The starting design was an 89-residue helical minibinder that laid its first two helices against a helix-turn-helix domain-containing protein from Hyphomicrobiales. All structures and all shifts in binding described here came from computation, not experiment.

Target sequence: MKPVPMLPDEIIRIKEAAFRAGVCVRTIRRWNQVHAIGRQSGAGAPLQISAIALEMVMEGDIAALERLRLNDRMHPDVRRYIDRVGVPL

Starting design: SEEEERKDKIWFAKDIINELEELEKAVEEDPDSEEYKEGLAELIDEVAEEVKDEPEAVEELKRIKKMSLLEGVRQLKKLAERRLRRLQQ

Predicted starting complex, target first:
Amino acid sequence: MKPVPMLPDEIIRIKEAAFRAGVCVRTIRRWNQVHAIGRQSGAGAPLQISAIALEMVMEGDIAALERLRLNDRMHPDVRRYIDRVGVPL
Amino acid sequence: SEEEERKDKIWFAKDIINELEELEKAVEEDPDSEEYKEGLAELIDEVAEEVKDEPEAVEELKRIKKMSLLEGVRQLKKLAERRLRRLQQ
């Protein structure tokens, strides 16, 4: 599965993702394995997570997640999450 | 459930071991990488959260933090492997 595309302002680290989602880091790793909401420069390197994709997974909105994966940031179903996170389009 | 929690912990231990196996290979080629040092530090923190109620494991992690990058990766992998074996009993 292709990692979601990310802009710099929406990248967060795994501890911040866990904090925002109210789950343990173990759950964040599971979500990344299932949904590819993060990326690494290589295995073992720090995991970079999309704050936008994180919000979509928290709501179970897989359709919006797949639109984000295609970089369809202007679609209303994606934009509402970008607005929630408070980052540039 | 208690059994679902145990299975999730097993999955997590396996995921961490996989990350450390790849990190070990990368570190053997670049043992002074700041990126890989950061990667190891994050993995140590994730394991520490998992074993925070296990004093012996906490003390082992403190020793691992003081090791060289390569030795730290190897010792953290051994710790995770022992934990995986215990979880699978």

The binder presented a largely acidic face to a basic surface. On helix 1, E5, D8 and D15 formed salt bridges with the target's arginine cluster (R26, R29 and R30), while W11 and F12 lay against those long side chains. On helix 2, E42, D45, E46 and E50 paired with target R13, K15, R29 and R26, respectively. Both helices also met the target loop running from S41 to L47.

The F12Q/E35K mutant had weaker predicted binding than the starting design, which served as the initial reference. Binder Q12 still reached target R26 but lacked the phenylalanine's contact with R29. K35 stayed against target A45 without the glutamate's hydrogen bond to S41. Either loss could have contributed, and neither change was kept.

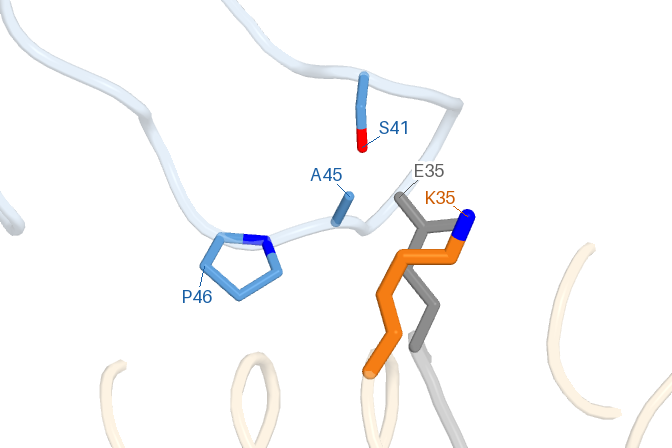
E35K beside target S41, A45 and P46, with the old side chain in gray, the new one in orange and target residues in blue. In every panel, a dashed line is a polar contact in that particular model; a bond that most other predictions lack is treated as absent in the text.

K9L/Y36L was computed to be favorable and became the reference. Binder K9 had only grazed target R26, whereas leucine rested against it, plausibly replacing charge repulsion with nonpolar contact. L36 settled against target G44, where the tyrosine had made no lasting contact. The two contributions could not be separated.

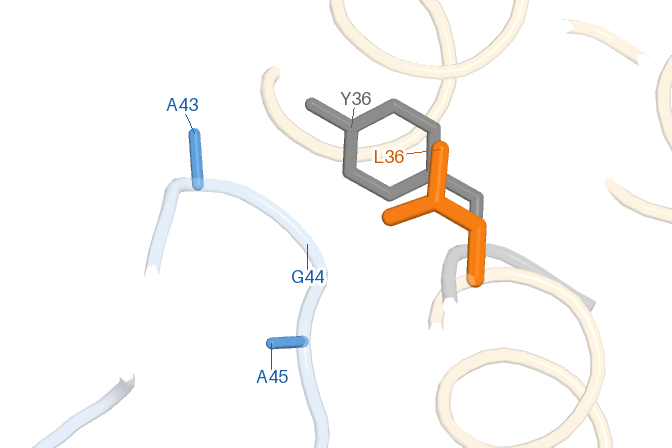
Y36L with target A43, G44 and A45.

L9Y/E42W gave a large predicted loss and was discarded. Y9 still lay against target R26, but W42 exchanged the salt bridge to target R13 for contact with P46. Binder E5 and D45 also lost their salt bridges, and W11 its hydrogen bond to target Q33, suggesting that the added bulk disturbed polar contacts across the interface.

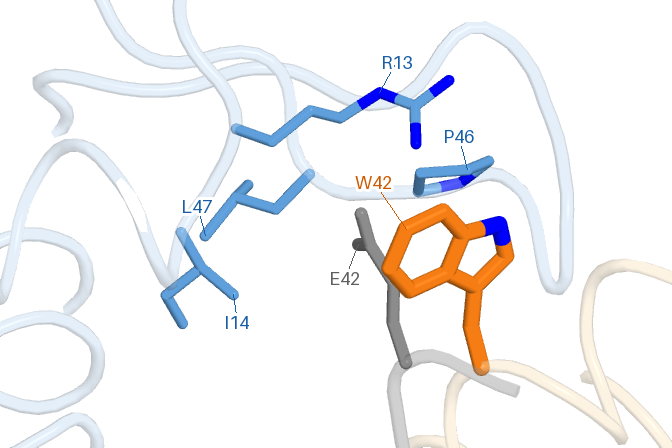
E42W with target R13, I14, P46 and L47.

For E19L/E35D, predicted binding was much weaker than for the reference. L19 touched target R29 in place of the glutamate's hydrogen bond to Q40, and binder F12 and D15 lost their contacts with that arginine. D35 kept the negative charge but, perhaps because it was shorter, no longer held target S41 or A45.

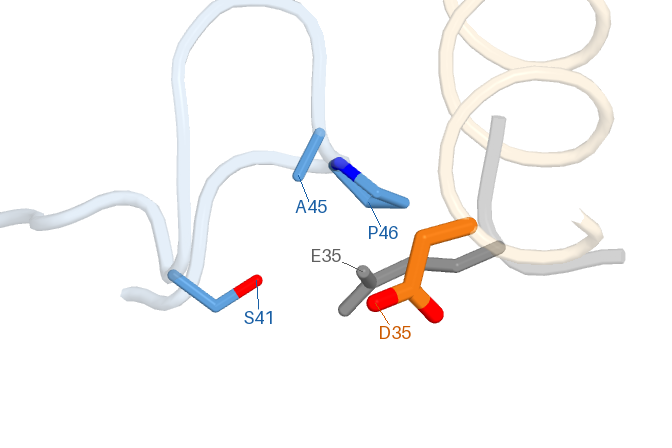
E35D with target S41, A45 and P46.

F12V/I16Y was computed to be strongly unfavorable. Valine reached only target R26, where phenylalanine had spanned R26 and R29, and Y16 met R29 as isoleucine had. The links from binder W11 to target Q33 and from D45 to target K15 lost their polar bonding. As with F12Q, removing the ring was a plausible cause, though not an isolated one.

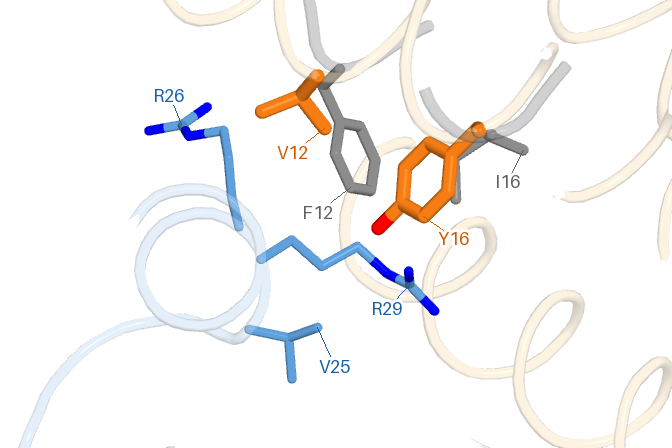
F12V and I16Y with target V25, R26 and R29.

L23M/E42G produced a predicted loss. M23 lay on target G44 much as leucine had, but glycine left no side chain at position 42 to engage target R13. This seemed the likelier cost, and a new salt bridge from binder E19 to target R29 did not make up the difference.

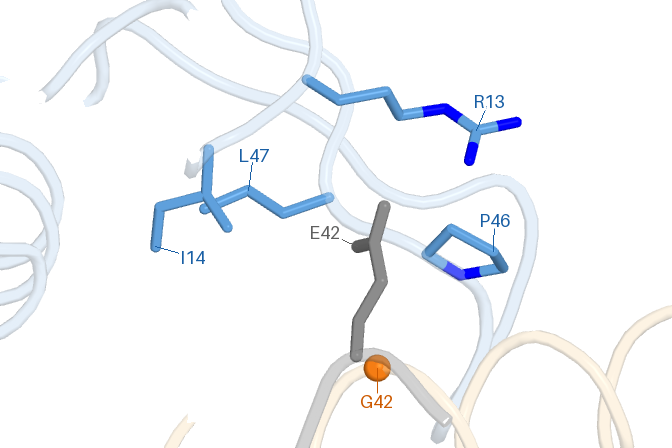
E42G with target R13, I14, P46 and L47.

E38Y/E46D left predicted binding about the same and was not adopted. D46 preserved the salt bridge to target R29 and the contacts with I14 and V25. Binder positions 38 and 42 both stopped pairing with target R13, possibly offset by new contacts from E42 to target P46 and from E49 to target V25.

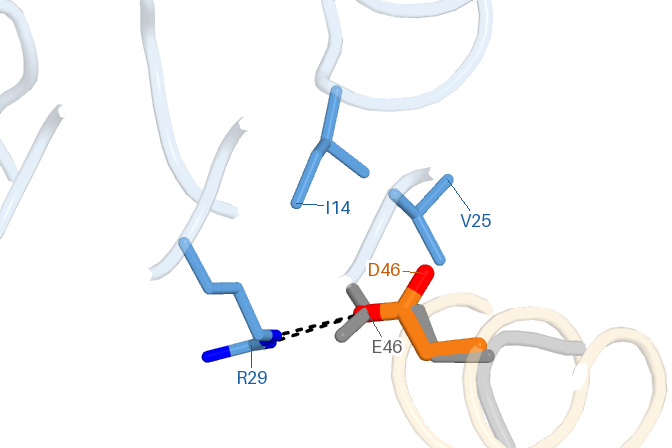
E46D with target I14, V25 and R29.

With E38R/L43M, predicted binding fell sharply. The salt bridge from binder E38 to target R13 gave way to two arginines in close proximity, while position 43 remained only marginally in contact with target R29. Since the E38Y mutant had tolerated losing that bridge, repulsion was a more plausible explanation than its absence alone.

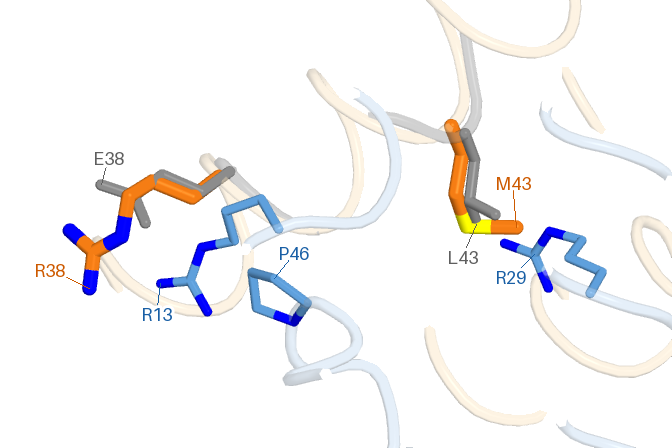
E38R and L43M with target R13, R29 and P46.

E22P/E35Q carried a large predicted loss. The contacts explained little: Q35 retained those with target S41 and A45, and position 22 still only brushed A43, although binder D45 lost its bridge to target K15. Proline lacks a backbone amide hydrogen and may have destabilized helix 1. The pair also removed negative charge from a binder facing a basic surface.

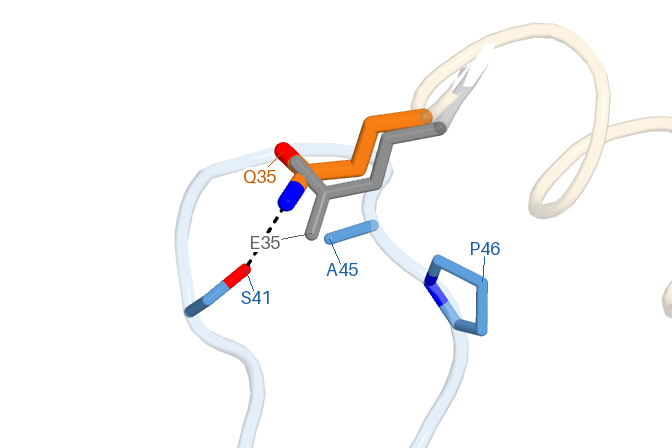
E35Q with target S41, A45 and P46.

E38L/L43D was computed to be highly unfavorable. L38 could not form the glutamate's salt bridge with target R13, and D43, like the leucine before it, scarcely reached target R29. Given the tolerance of E38Y, a charge at position 43 may have upset the binder's own hydrophobic packing.

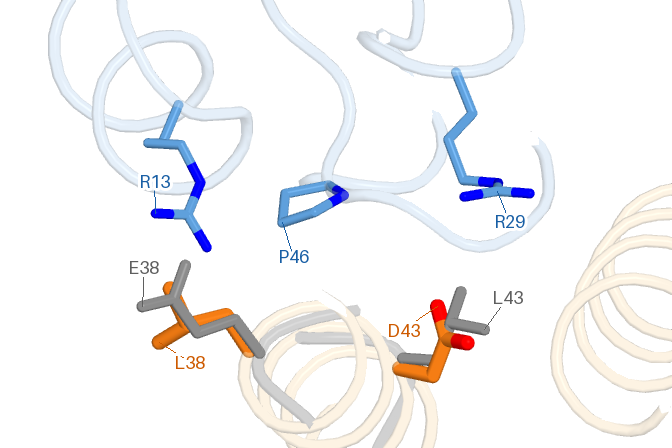
E38L and L43D with target R13, R29 and P46.

D15V/E42L weakened predicted binding. Each change traded a salt bridge for nonpolar contact: V15 lay against target R29, and L42 left target R13 for P46. Binder E35 also disengaged from target S41 and A45. Hydrophobic contact appeared to be a poor substitute for this pair of acids.

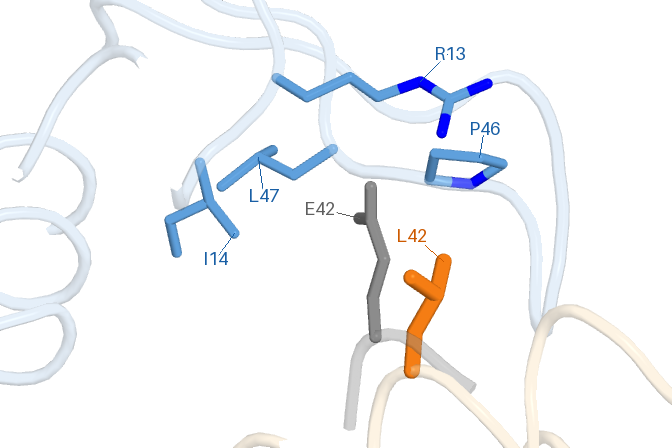
E42L with target R13, I14, P46 and L47.

L23A/E50A brought a predicted gain and joined K9L/Y36L in the reference. Both alanines made less contact, with A23 drawing back from target G44 and A50 giving up a salt bridge to R26. Meanwhile, binder E38 gained packing against target R13 and P46, and E42 against P46. The smaller side chains may have let helix 2 sit better against the target's loops.

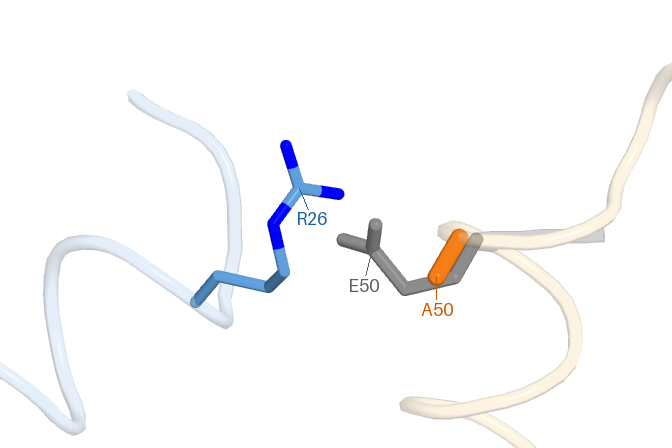
E50A with target R26.

L9Y/D45E was computed to be roughly neutral, so the reference stood. Y9 added a hydrogen bond to its contact with target R26, whereas E45 lost the aspartate's salt bridge to target K15. Binder E49 also came against target V25. These effects may have cancelled, or each may have been small.

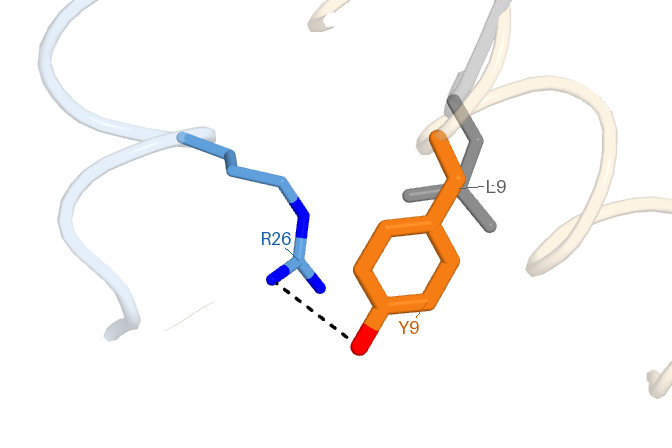
L9Y with target R26.

For E19S/E46D, predicted binding was stronger, and both changes were carried forward. S19 hydrogen-bonded to target R29, replacing the glutamate's contacts with Q40, A43 and G44, while D46 kept its bridge to R29. Binder E38 released target R13, but E42 gained contact with target I14 and a hydrogen bond to the L47 backbone, and E49 met target V25. E46D had been neutral alongside E38Y, so the gain may have depended on S19 or on the combination.

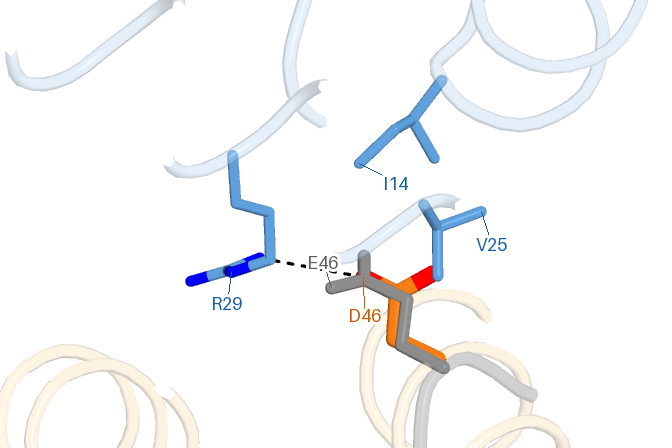
E46D with target I14, V25 and R29.

K52E/A57L made no appreciable difference to predicted binding and was not retained. Binder position 52, in a loop, and position 57, in helix 3, had no sustained contact with the target before or after. The bridge from binder D45 to target K15 disappeared without evident cost.

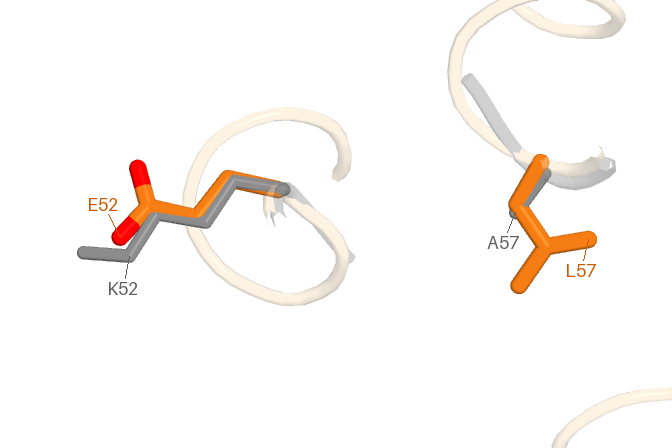
K52E and A57L, with no target residue near enough to draw.

L40V/E42M led to much weaker predicted binding. Position 40 stayed at the fringe of target G44. M42 lay against target R13 and P46 but could supply neither the salt bridge to R13 nor the hydrogen bond to the L47 backbone, a likely source of the loss. Binder E38 took over the pairing with R13, while D45 and E49 lost contacts.

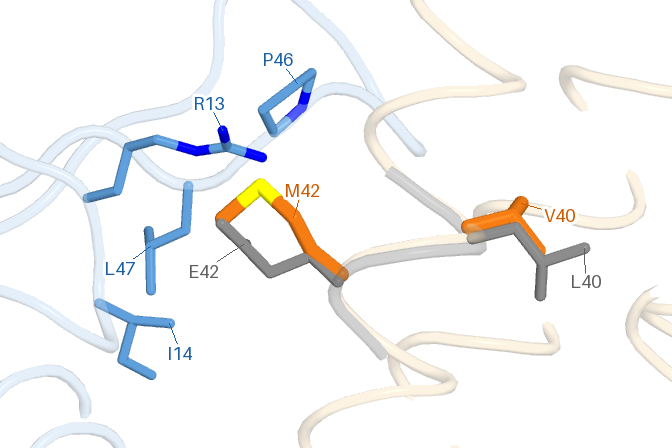
E42M and L40V with target R13, I14, P46 and L47.

E22Y/E49Y was computed to be markedly unfavorable. Position 22 hardly touched target A43 with either side chain. Binder E49 had rested on target C24 and V25 and accepted a hydrogen bond from the V25 backbone, whereas tyrosine kept only the C24 contact. This suggested that the start of that target helix suited a carboxylate.

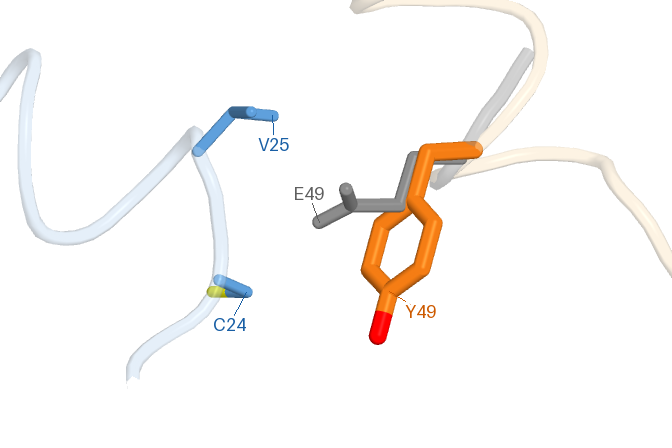
E49Y with target C24 and V25.

F12L/E49Q resulted in a large predicted loss. In the reference, binder F12 had spanned target R26 and R29, and E49 had engaged target C24 and V25. The mutant could not be placed reliably on the target, so its contacts offered no explanation and neither change could be singled out.

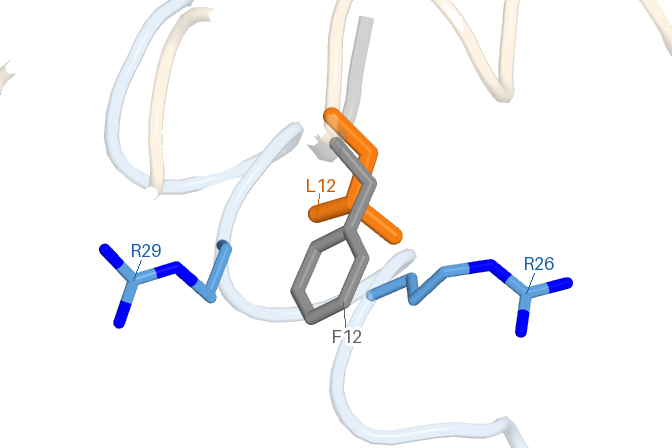
F12L with target R26 and R29, the mutant overlaid on the reference's pose.

The best design overall was K9L/E19S/L23A/Y36L/E46D/E50A, with a confidently modelled interface and much stronger predicted binding than the starting design.

Final design: SEEEERKDLIWFAKDIINSLEEAEKAVEEDPDSEELKEGLAELIDDVAEAVKDEPEAVEELKRIKKMSLLEGVRQLKKLAERRLRRLQQ

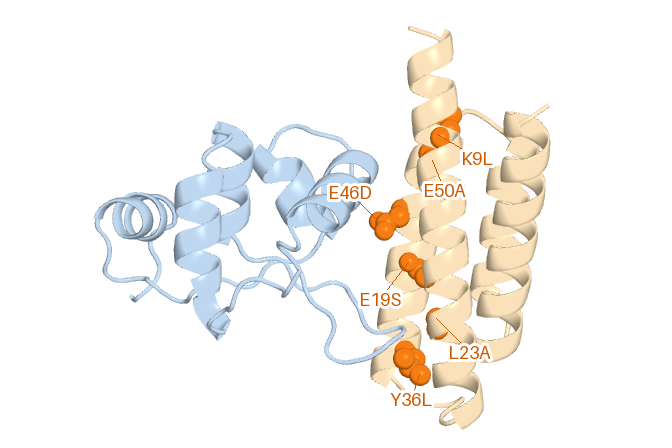
The whole final complex, with the target in pale blue, the binder in pale orange and side chains that differ from the start as orange spheres.

Taken together, the predictions favored a binder that met the target's arginines with both negative charge and nonpolar surface. On helix 1, this meant acids at positions 5, 8 and 15, aromatic rings at 11 and 12, and leucine at 9, where tyrosine also appeared acceptable. A small polar residue at 19 and an acid at 46 completed the surroundings of target R29. On helix 2, the predictions favored glutamate at 42 for target R13 and the L47 backbone, at 35 for target S41, and at 49 for the target's V25 backbone. Leucine at 36 suited target G44, alanine sufficed at 23 and 50, and the bridge from position 45 to target K15 seemed dispensable.

Because the changes came in pairs, these preferences for single positions remained inferences. The predictions argued against replacing binder F12, E35, E42 or E49, placing a positive charge beside target R13, putting proline in helix 1, or substituting an acid for binder L43.